Editing an antibody Fv against a LuxR family regulator

The binder covered a surface of mixed character on a LuxR family transcriptional regulator from Catenovulum, whose sequence here may represent a single domain. Helices presented leucines and a valine beside charged side chains, and the loops at both ends of the chain completed the site.

Target: MLKGLQLLTQREKQVVELILKGYSNKKIANILYVSERTIKFHCSNIYAKCEVGNRNQLFSLLSPSVRIVV

Starting Fv: VH: QVQLQETGGGLVQPGGSMKISCVTSGFFFIVYYMSWVRQSPGKGLEWVAEIQTEQRGYTTYYAPSVKGRFTVSRDDSQNMVYLQMNNLRAEDTGIYYCAQFDAYLQYYDYWGQGTTVTVSS VL: DIVLTQTPLTLPVSPGQRATISCRASQSLLYKGKNLLNWYQQKPGQPPKLLVHAASKLESGVPARFSGSGSGTDFTLTIHPVEPEDFATYYCQQVLSIPLTFGGGTKLEIK

Here is the predicted structure of the unmutated complex.
Amino acid sequence: MLKGLQLLTQREKQVVELILKGYSNKKIANILYVSERTIKFHCSNIYAKCEVGNRNQLFSLLSPSVRIVV
Amino acid sequence: QVQLQETGGGLVQPGGSMKISCVTSGFFFIVYYMSWVRQSPGKGLEWVAEIQTEQRGYTTYYAPSVKGRFTVSRDDSQNMVYLQMNNLRAEDTGIYYCAQFDAYLQYYDYWGQGTTVTVSS
Amino acid sequence: DIVLTQTPLTLPVSPGQRATISCRASQSLLYKGKNLLNWYQQKPGQPPKLLVHAASKLESGVPARFSGSGSGTDFTLTIHPVEPEDFATYYCQQVLSIPLTFGGGTKLEIK
Repeated sequence: MLKGLQLLTQREKQVVELILKGYSNKKIANILYVSERTIKFHCSNIYAKCEVGNRNQLFSLLSPSVRIVV
Repeated sequence: QVQLQETGGGLVQPGGSMKISCVTSGFFFIVYYMSWVRQSPGKGLEWVAEIQTEQRGYTTYYAPSVKGRFTVSRDDSQNMVYLQMNNLRAEDTGIYYCAQFDAYLQYYDYWGQGTTVTVSS
Repeated sequence: DIVLTQTPLTLPVSPGQRATISCRASQSLLYKGKNLLNWYQQKPGQPPKLLVHAASKLESGVPARFSGSGSGTDFTLTIHPVEPEDFATYYCQQVLSIPLTFGGGTKLEIK
């Protein structure tokens, strides 16, 4: 799952960064100067490479809460 | 392709300070926790510090042996991790590794080659 | 702090034989159905290399002669058959709680 992140293109990494900031596909398209359709295409590839089904699953993969402090 | 390289080690006197750095490339740095792990002949492998991602508020954790003396930090724009070490003691001597922590699967995947810190008079 | 006790400290074996390395935790490492214990191999002059995570999950590219087993407090790394490149030091690690801790290591030596 996180190893699938090594397969991301530079553009796909940029899209992931903006997803993590909470931006919509429309906002990401505006920031990157591309169409919303192009962002949806990148998201589809990102989800496939990370083996997740949607944006919420991607966010959960990349923001885990893992520490038990005794 | 994946690279982690520690720099800044050397000889320092007890009570002194030192900052070591880790330059990373070839992986998506901003989604990984980063840690310092040290190794000495007398103590083996010892986890030292962890710094989490921006999404986790850059939360840090320290081993009890270094808490209050060491500060871990990261620069996501430069893909770098730092360890500021103050009030150094002889028991801080060792090889310091920078390591990439997969927080989802919970293991250290990639490690640097290490930088040696020697605390001696 | 969770203490990990590895036995033996030194394990002499001949190539072709079975090596069995034990790691015992001072408390259970089972959390939400996962045993949060990893195994690393370290050769002289090199950093540690991941072999096994979650007690039994073999890392990609690690030979099938390595296997991890155990649950709760008692864990085992098995190498069968031992190959010449396997002579190294092996460490277990718990990732359940802060501080993260390693076992003391087991040095696999040629007999």

All structures and binding changes described here were computed, and none was measured in the lab. Numbering runs sequentially along each chain and follows no antibody scheme. Binder residues are marked VH or VL, and unmarked residues belong to the target. Each mutant was made from, and compared with, the current lead, which at first was the starting Fv.

1. With VH D102->G present, the binder's hold on the target was predicted to loosen. This CDR-H3 aspartate had only grazed L2, and the mutant could not be placed with confidence. So slight a contact does not explain the loss, though glycine may have made the loop too flexible.

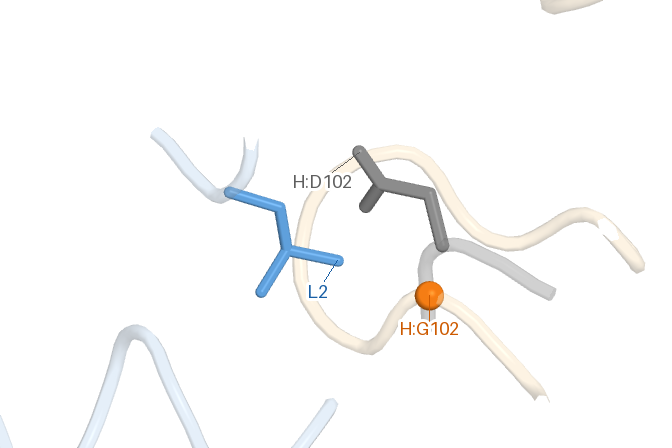
VH D102->G beside target L2, with the old side chain in gray, the new in orange and target residues in blue. These views use one predicted model apiece and draw its polar contacts as dashes; the discussion ignores those that don't recur across predictions.

2. As far as predicted binding went, VH F28->I was highly detrimental. The CDR-H1 phenylalanine had lain against L5, K13, V16 and E17, whereas the mutant had no reliable pose. Isoleucine is also hydrophobic, so the ring's size and flat face probably mattered.

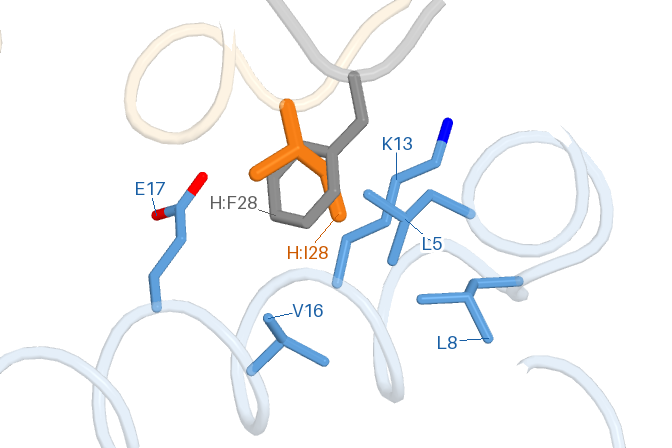
VH F28->I with target L5, L8, K13, V16 and E17.

3. With VH Y110->R, the modelled complex seemed more loosely bound. The CDR-H3 tyrosine had just brushed Q6, and the arginine mutant's position was uncertain. The contacts offered little explanation.

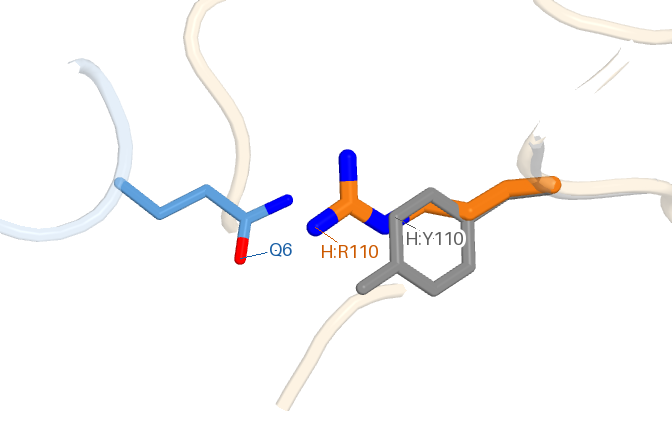
VH Y110->R near target Q6, with the mutant laid onto the earlier design's pose.

4. Provided VH I30->Y was present, the binder's grip was expected to tighten. Isoleucine at this CDR-H1 position had packed against E17, while tyrosine kept that contact and also reached L20. The longer, uncharged ring likely covered more of the helix. This mutant became the current lead.

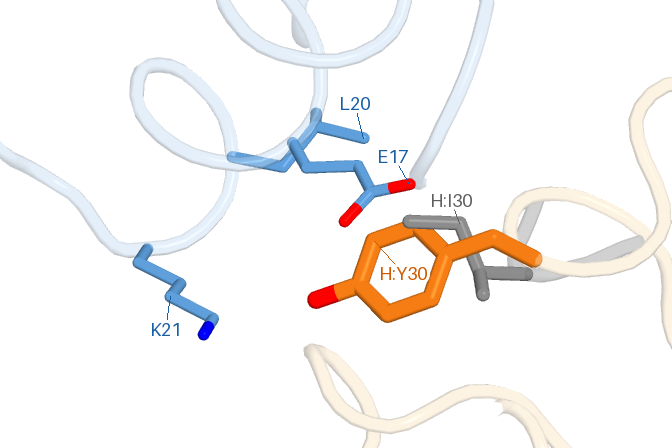
VH I30->Y with target E17, L20 and K21.

5. For predicted binding, VH F28->L/Q55->A was very harmful. In the current lead, VH F28 had rested on L8, K13, V16 and E17, and VH Q55 of CDR-H2 on L20. No trustworthy pose emerged once both were smaller. The result echoed the ring's removal in mutant 2, but either edit could have contributed.

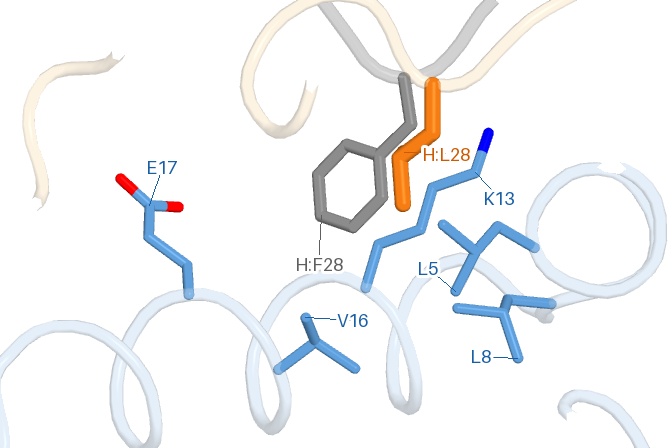
VH F28->L with target L5, L8, K13, V16 and E17.

6. With VH V31->L/Y32->I, the computed complex seemed far more loosely bound. In CDR-H1, VH V31 had packed against L62 and VH Y32 against M1 and L5. The mutant could not be positioned reliably. Both new side chains were hydrophobic, so a mismatch of shape was plausible, though it could not be pinned on either.

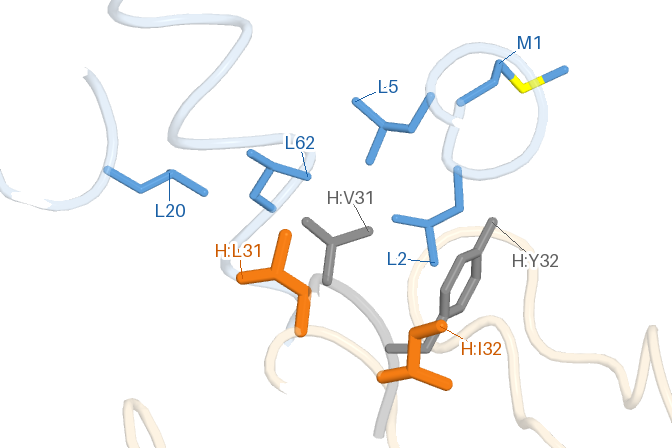
VH V31->L/Y32->I with target M1, L2, L5, L20 and L62.

7. With VL Y31->L in place, the predicted hold stayed about the same. Leucine lay against I68 as the CDR-L1 tyrosine had, suggesting that this nonpolar contact needed neither ring nor hydroxyl. The edit was not carried forward.

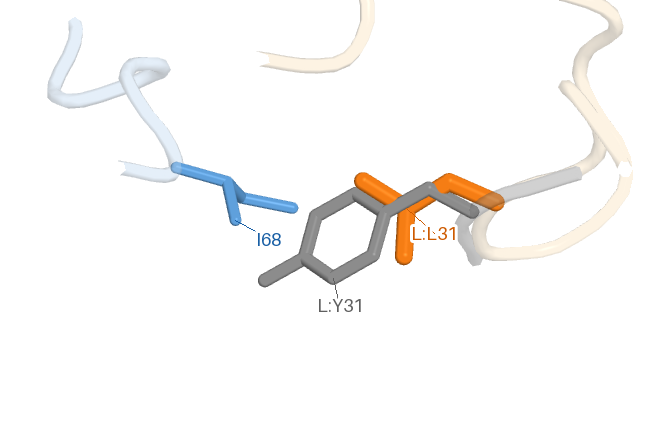
VL Y31->L beside target I68.

8. As far as modelled binding went, VH A103->K was strongly detrimental. The CDR-H3 alanine had lightly touched P64 and V66, and the mutant yielded no dependable pose. A long, charged side chain may have found neither room nor a partner beside these nonpolar residues.

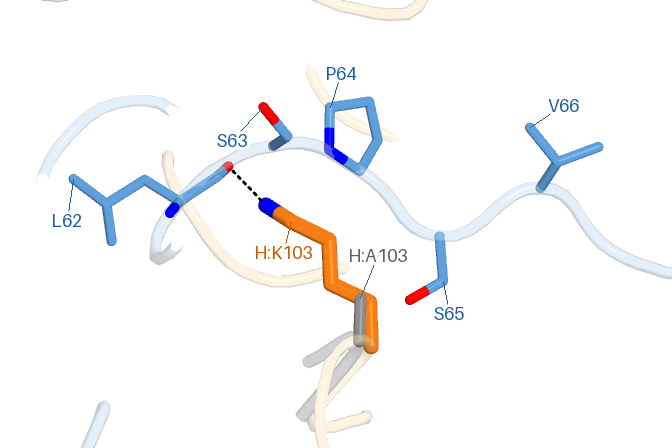
VH A103->K with the target stretch from L62 to V66.

9. With VH Y104->H, the predicted complex seemed more tightly bound. Histidine packed against L61 just as the CDR-H3 tyrosine had, and elsewhere VH E54 gained a salt bridge with K21. The smaller ring may have let the Fv settle differently, since the local contact did not explain the gain. This mutant became the current lead.

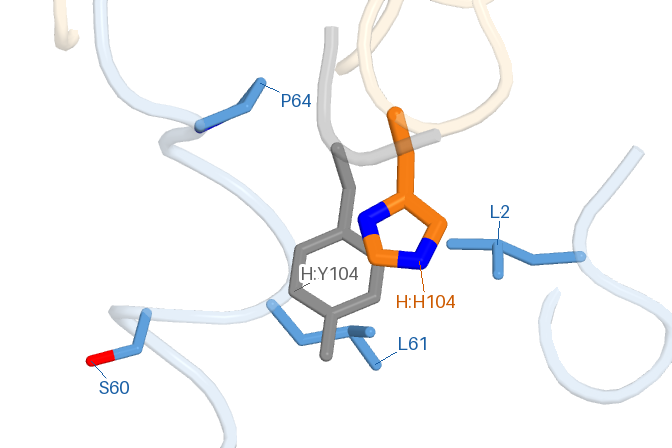
VH Y104->H with target L2, S60, L61 and P64.

10. Given VL L96->Q/I98->M, the binder's hold was computed to loosen. In CDR-L3, VL L96 had skimmed I68 and V70, and the glutamine skimmed R67, I68 and V69. Methionine packed against I68, which VL I98 had only grazed. That fuller contact brought no net benefit, and the contacts left the loss unexplained.

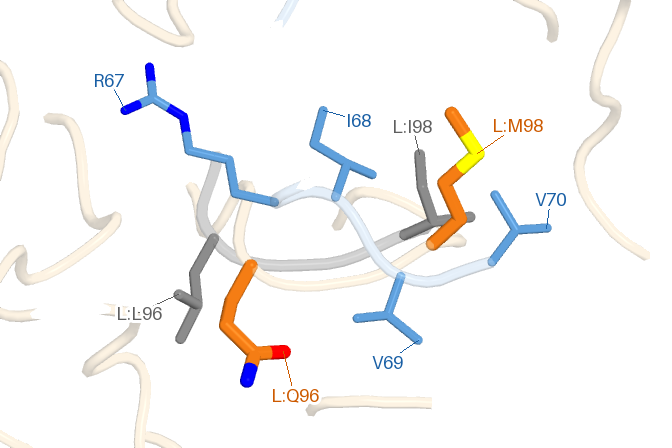
VL L96->Q/I98->M with target R67, I68, V69 and V70.

11. In terms of predicted binding, VH Y107->W/Y110->L was severely detrimental. Both CDR-H3 tyrosines had met M1, VH Y107 faintly and VH Y110 more fully. The mutant's placement was unreliable. Together with mutant 3, this suggested a preference for tyrosine at VH 110, although the bulkier tryptophan could also have been responsible.

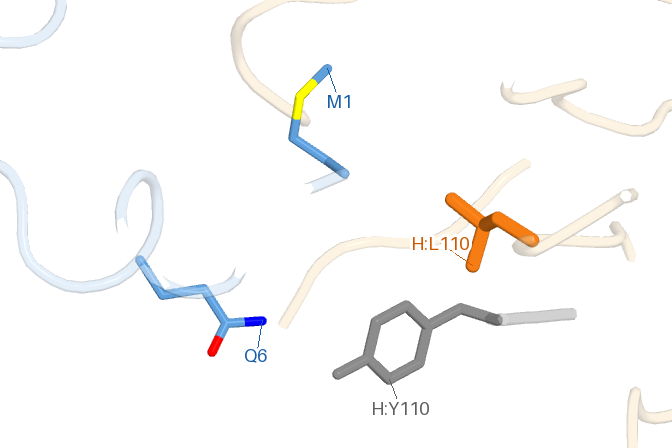
VH Y110->L with target M1 and Q6.

12. With VH Y32->S/VL I98->V, the modelled complex seemed more tightly bound. Serine gave up the tyrosine's packing on L5 and only brushed M1, while valine exchanged a faint touch on I68 for packing against R67. VH H104 also gained contact with P64 and a hydrogen bond to the L61 backbone. Smaller side chains may have allowed closer seating, but neither edit was tested alone. Both passed into the current lead.

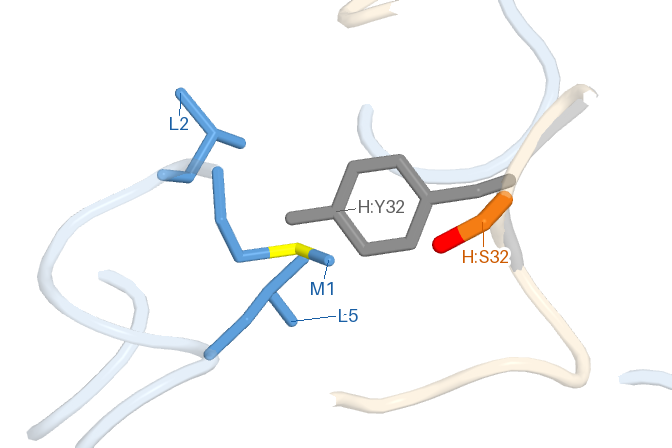
VH Y32->S with target M1, L2 and L5.

13. Provided VH Y30->R was present, the hold was predicted to loosen greatly. Arginine packed against E17 and L20 as tyrosine had, but brought its positive charge close to K21. Repulsion was the likely cost, despite the acidic E17 nearby. The current lead kept its tyrosine.

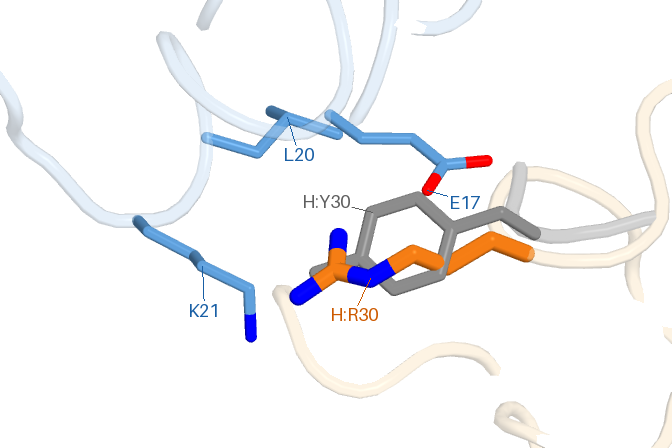
VH Y30->R with target E17, L20 and K21.

14. As far as computed binding went, VL L100->K was very damaging. The CDR-L3 leucine had packed against R67, whereas lysine made no lasting contact. VL Y31 and VL L96 picked up R67, and VL S97 met V69. However, the VH E50 salt bridge to R67, the VH R56 hydrogen bond to S65 and the VH V31 contact with L62 all disappeared. A positive charge beside R67 probably unsettled the region.

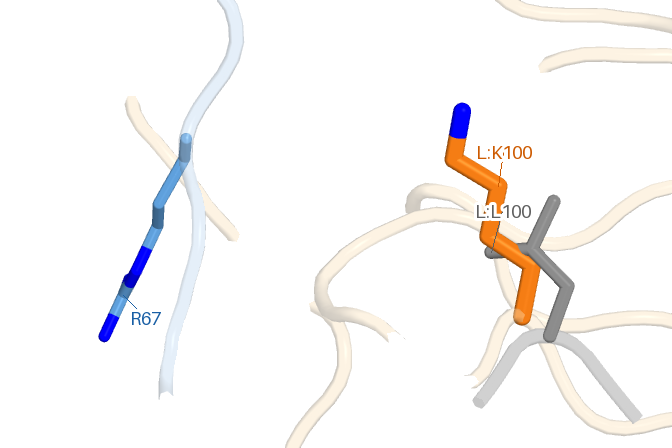
VL L100->K beside target R67.

15. With VH Y33->D/Y110->R, the predicted complex seemed much more loosely bound. VH Y33 of CDR-H1 had hydrogen-bonded to the P64 backbone and packed against V66, while VH Y110 had packed against M1 and hydrogen-bonded to Q6. Neither replacement held a steady contact. VH H104 also lost P64, though VH Y61 and VL V98 gained V69. The arginine had been unfavorable alone in an earlier background, so the aspartate's share was unclear.

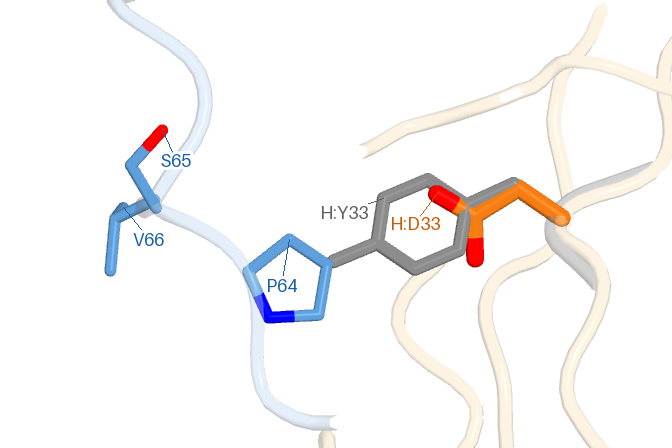
VH Y33->D with target P64, S65 and V66.

16. With VL Y31->W/L100->F present, the binder's grip was expected to loosen. The original residues had packed against I68 and R67, respectively, but neither larger replacement stayed in contact, and VH Q106 lost V66. Extra bulk may have fitted poorly at either position or both.

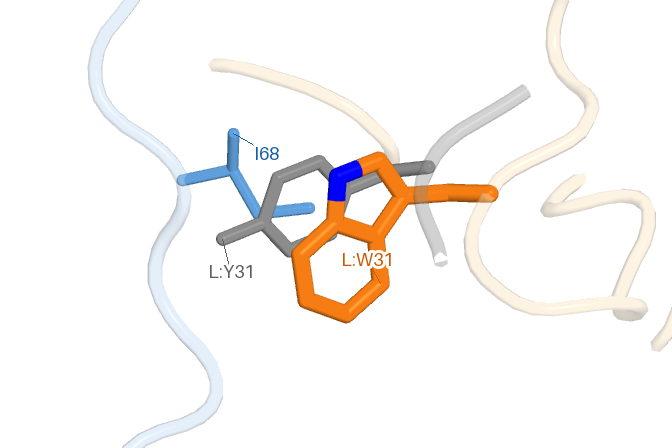
VL Y31->W beside target I68.

17. For predicted binding, VH E50->S was detrimental. The CDR-H2 glutamate had formed a salt bridge with R67, while the short, neutral serine had no stable contact. VL Y31 gained R67, but framework residue VH Y61 lost it, VH R56 lost its hydrogen bond to S65, and VH A103 lost P64. The charge pair probably helped hold this whole target loop in position.

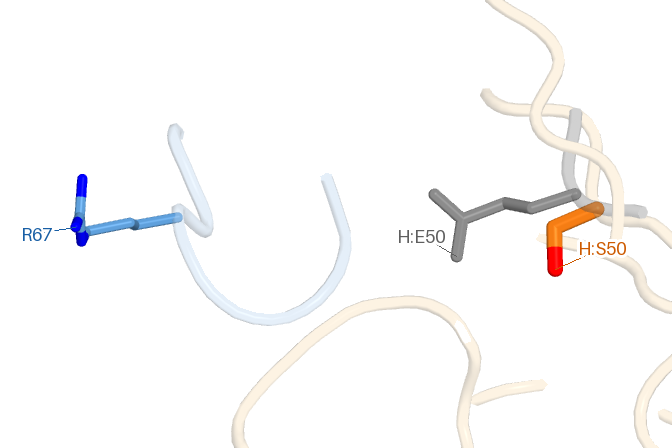
VH E50->S beside target R67.

The best design overall was mutant 12, carrying VH I30->Y/Y32->S/Y104->H and VL I98->V. It was predicted to bind far better than the starting Fv, although its modelled interface was only moderately confident.

Final Fv: VH: QVQLQETGGGLVQPGGSMKISCVTSGFFFYVSYMSWVRQSPGKGLEWVAEIQTEQRGYTTYYAPSVKGRFTVSRDDSQNMVYLQMNNLRAEDTGIYYCAQFDAHLQYYDYWGQGTTVTVSS VL: DIVLTQTPLTLPVSPGQRATISCRASQSLLYKGKNLLNWYQQKPGQPPKLLVHAASKLESGVPARFSGSGSGTDFTLTIHPVEPEDFATYYCQQVLSVPLTFGGGTKLEIK

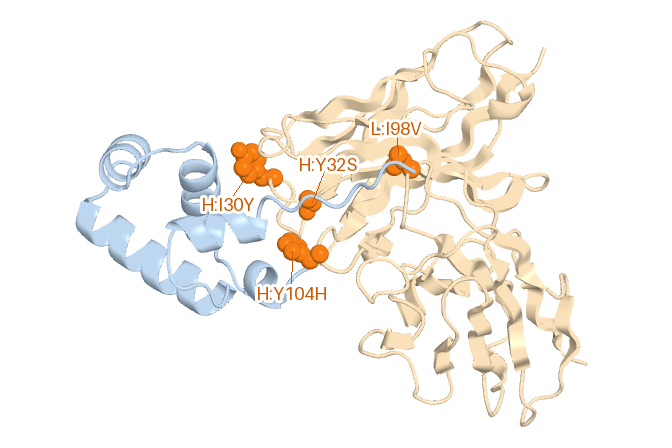
The whole final complex, with the target in pale blue, the binder in pale orange and side chains that differ from the start as orange spheres.

On the target's helical face, the predictions favored phenylalanine at VH 28 against L8, K13 and V16, and tyrosine at VH 30 across E17 and L20, with VH E54 pairing with K21. Near L61 and P64, they favored histidine at VH 104 and a small alanine at VH 103. Around R67, they favored glutamate at VH 50 and leucine at VL 100, while I68 accepted tyrosine or leucine at VL 31. VH D102 and VH Y110 were best retained near the target's N-terminus. Support for VH S32 with VL V98, and for keeping VH Y33 on the P64 backbone, came only from paired edits.

The predictions disfavored positive charge beside K21 or R67, lysine at VH 103, glycine at VH 102, aliphatic replacements for VH F28, and larger aromatics placed together at VL 31 and VL 100.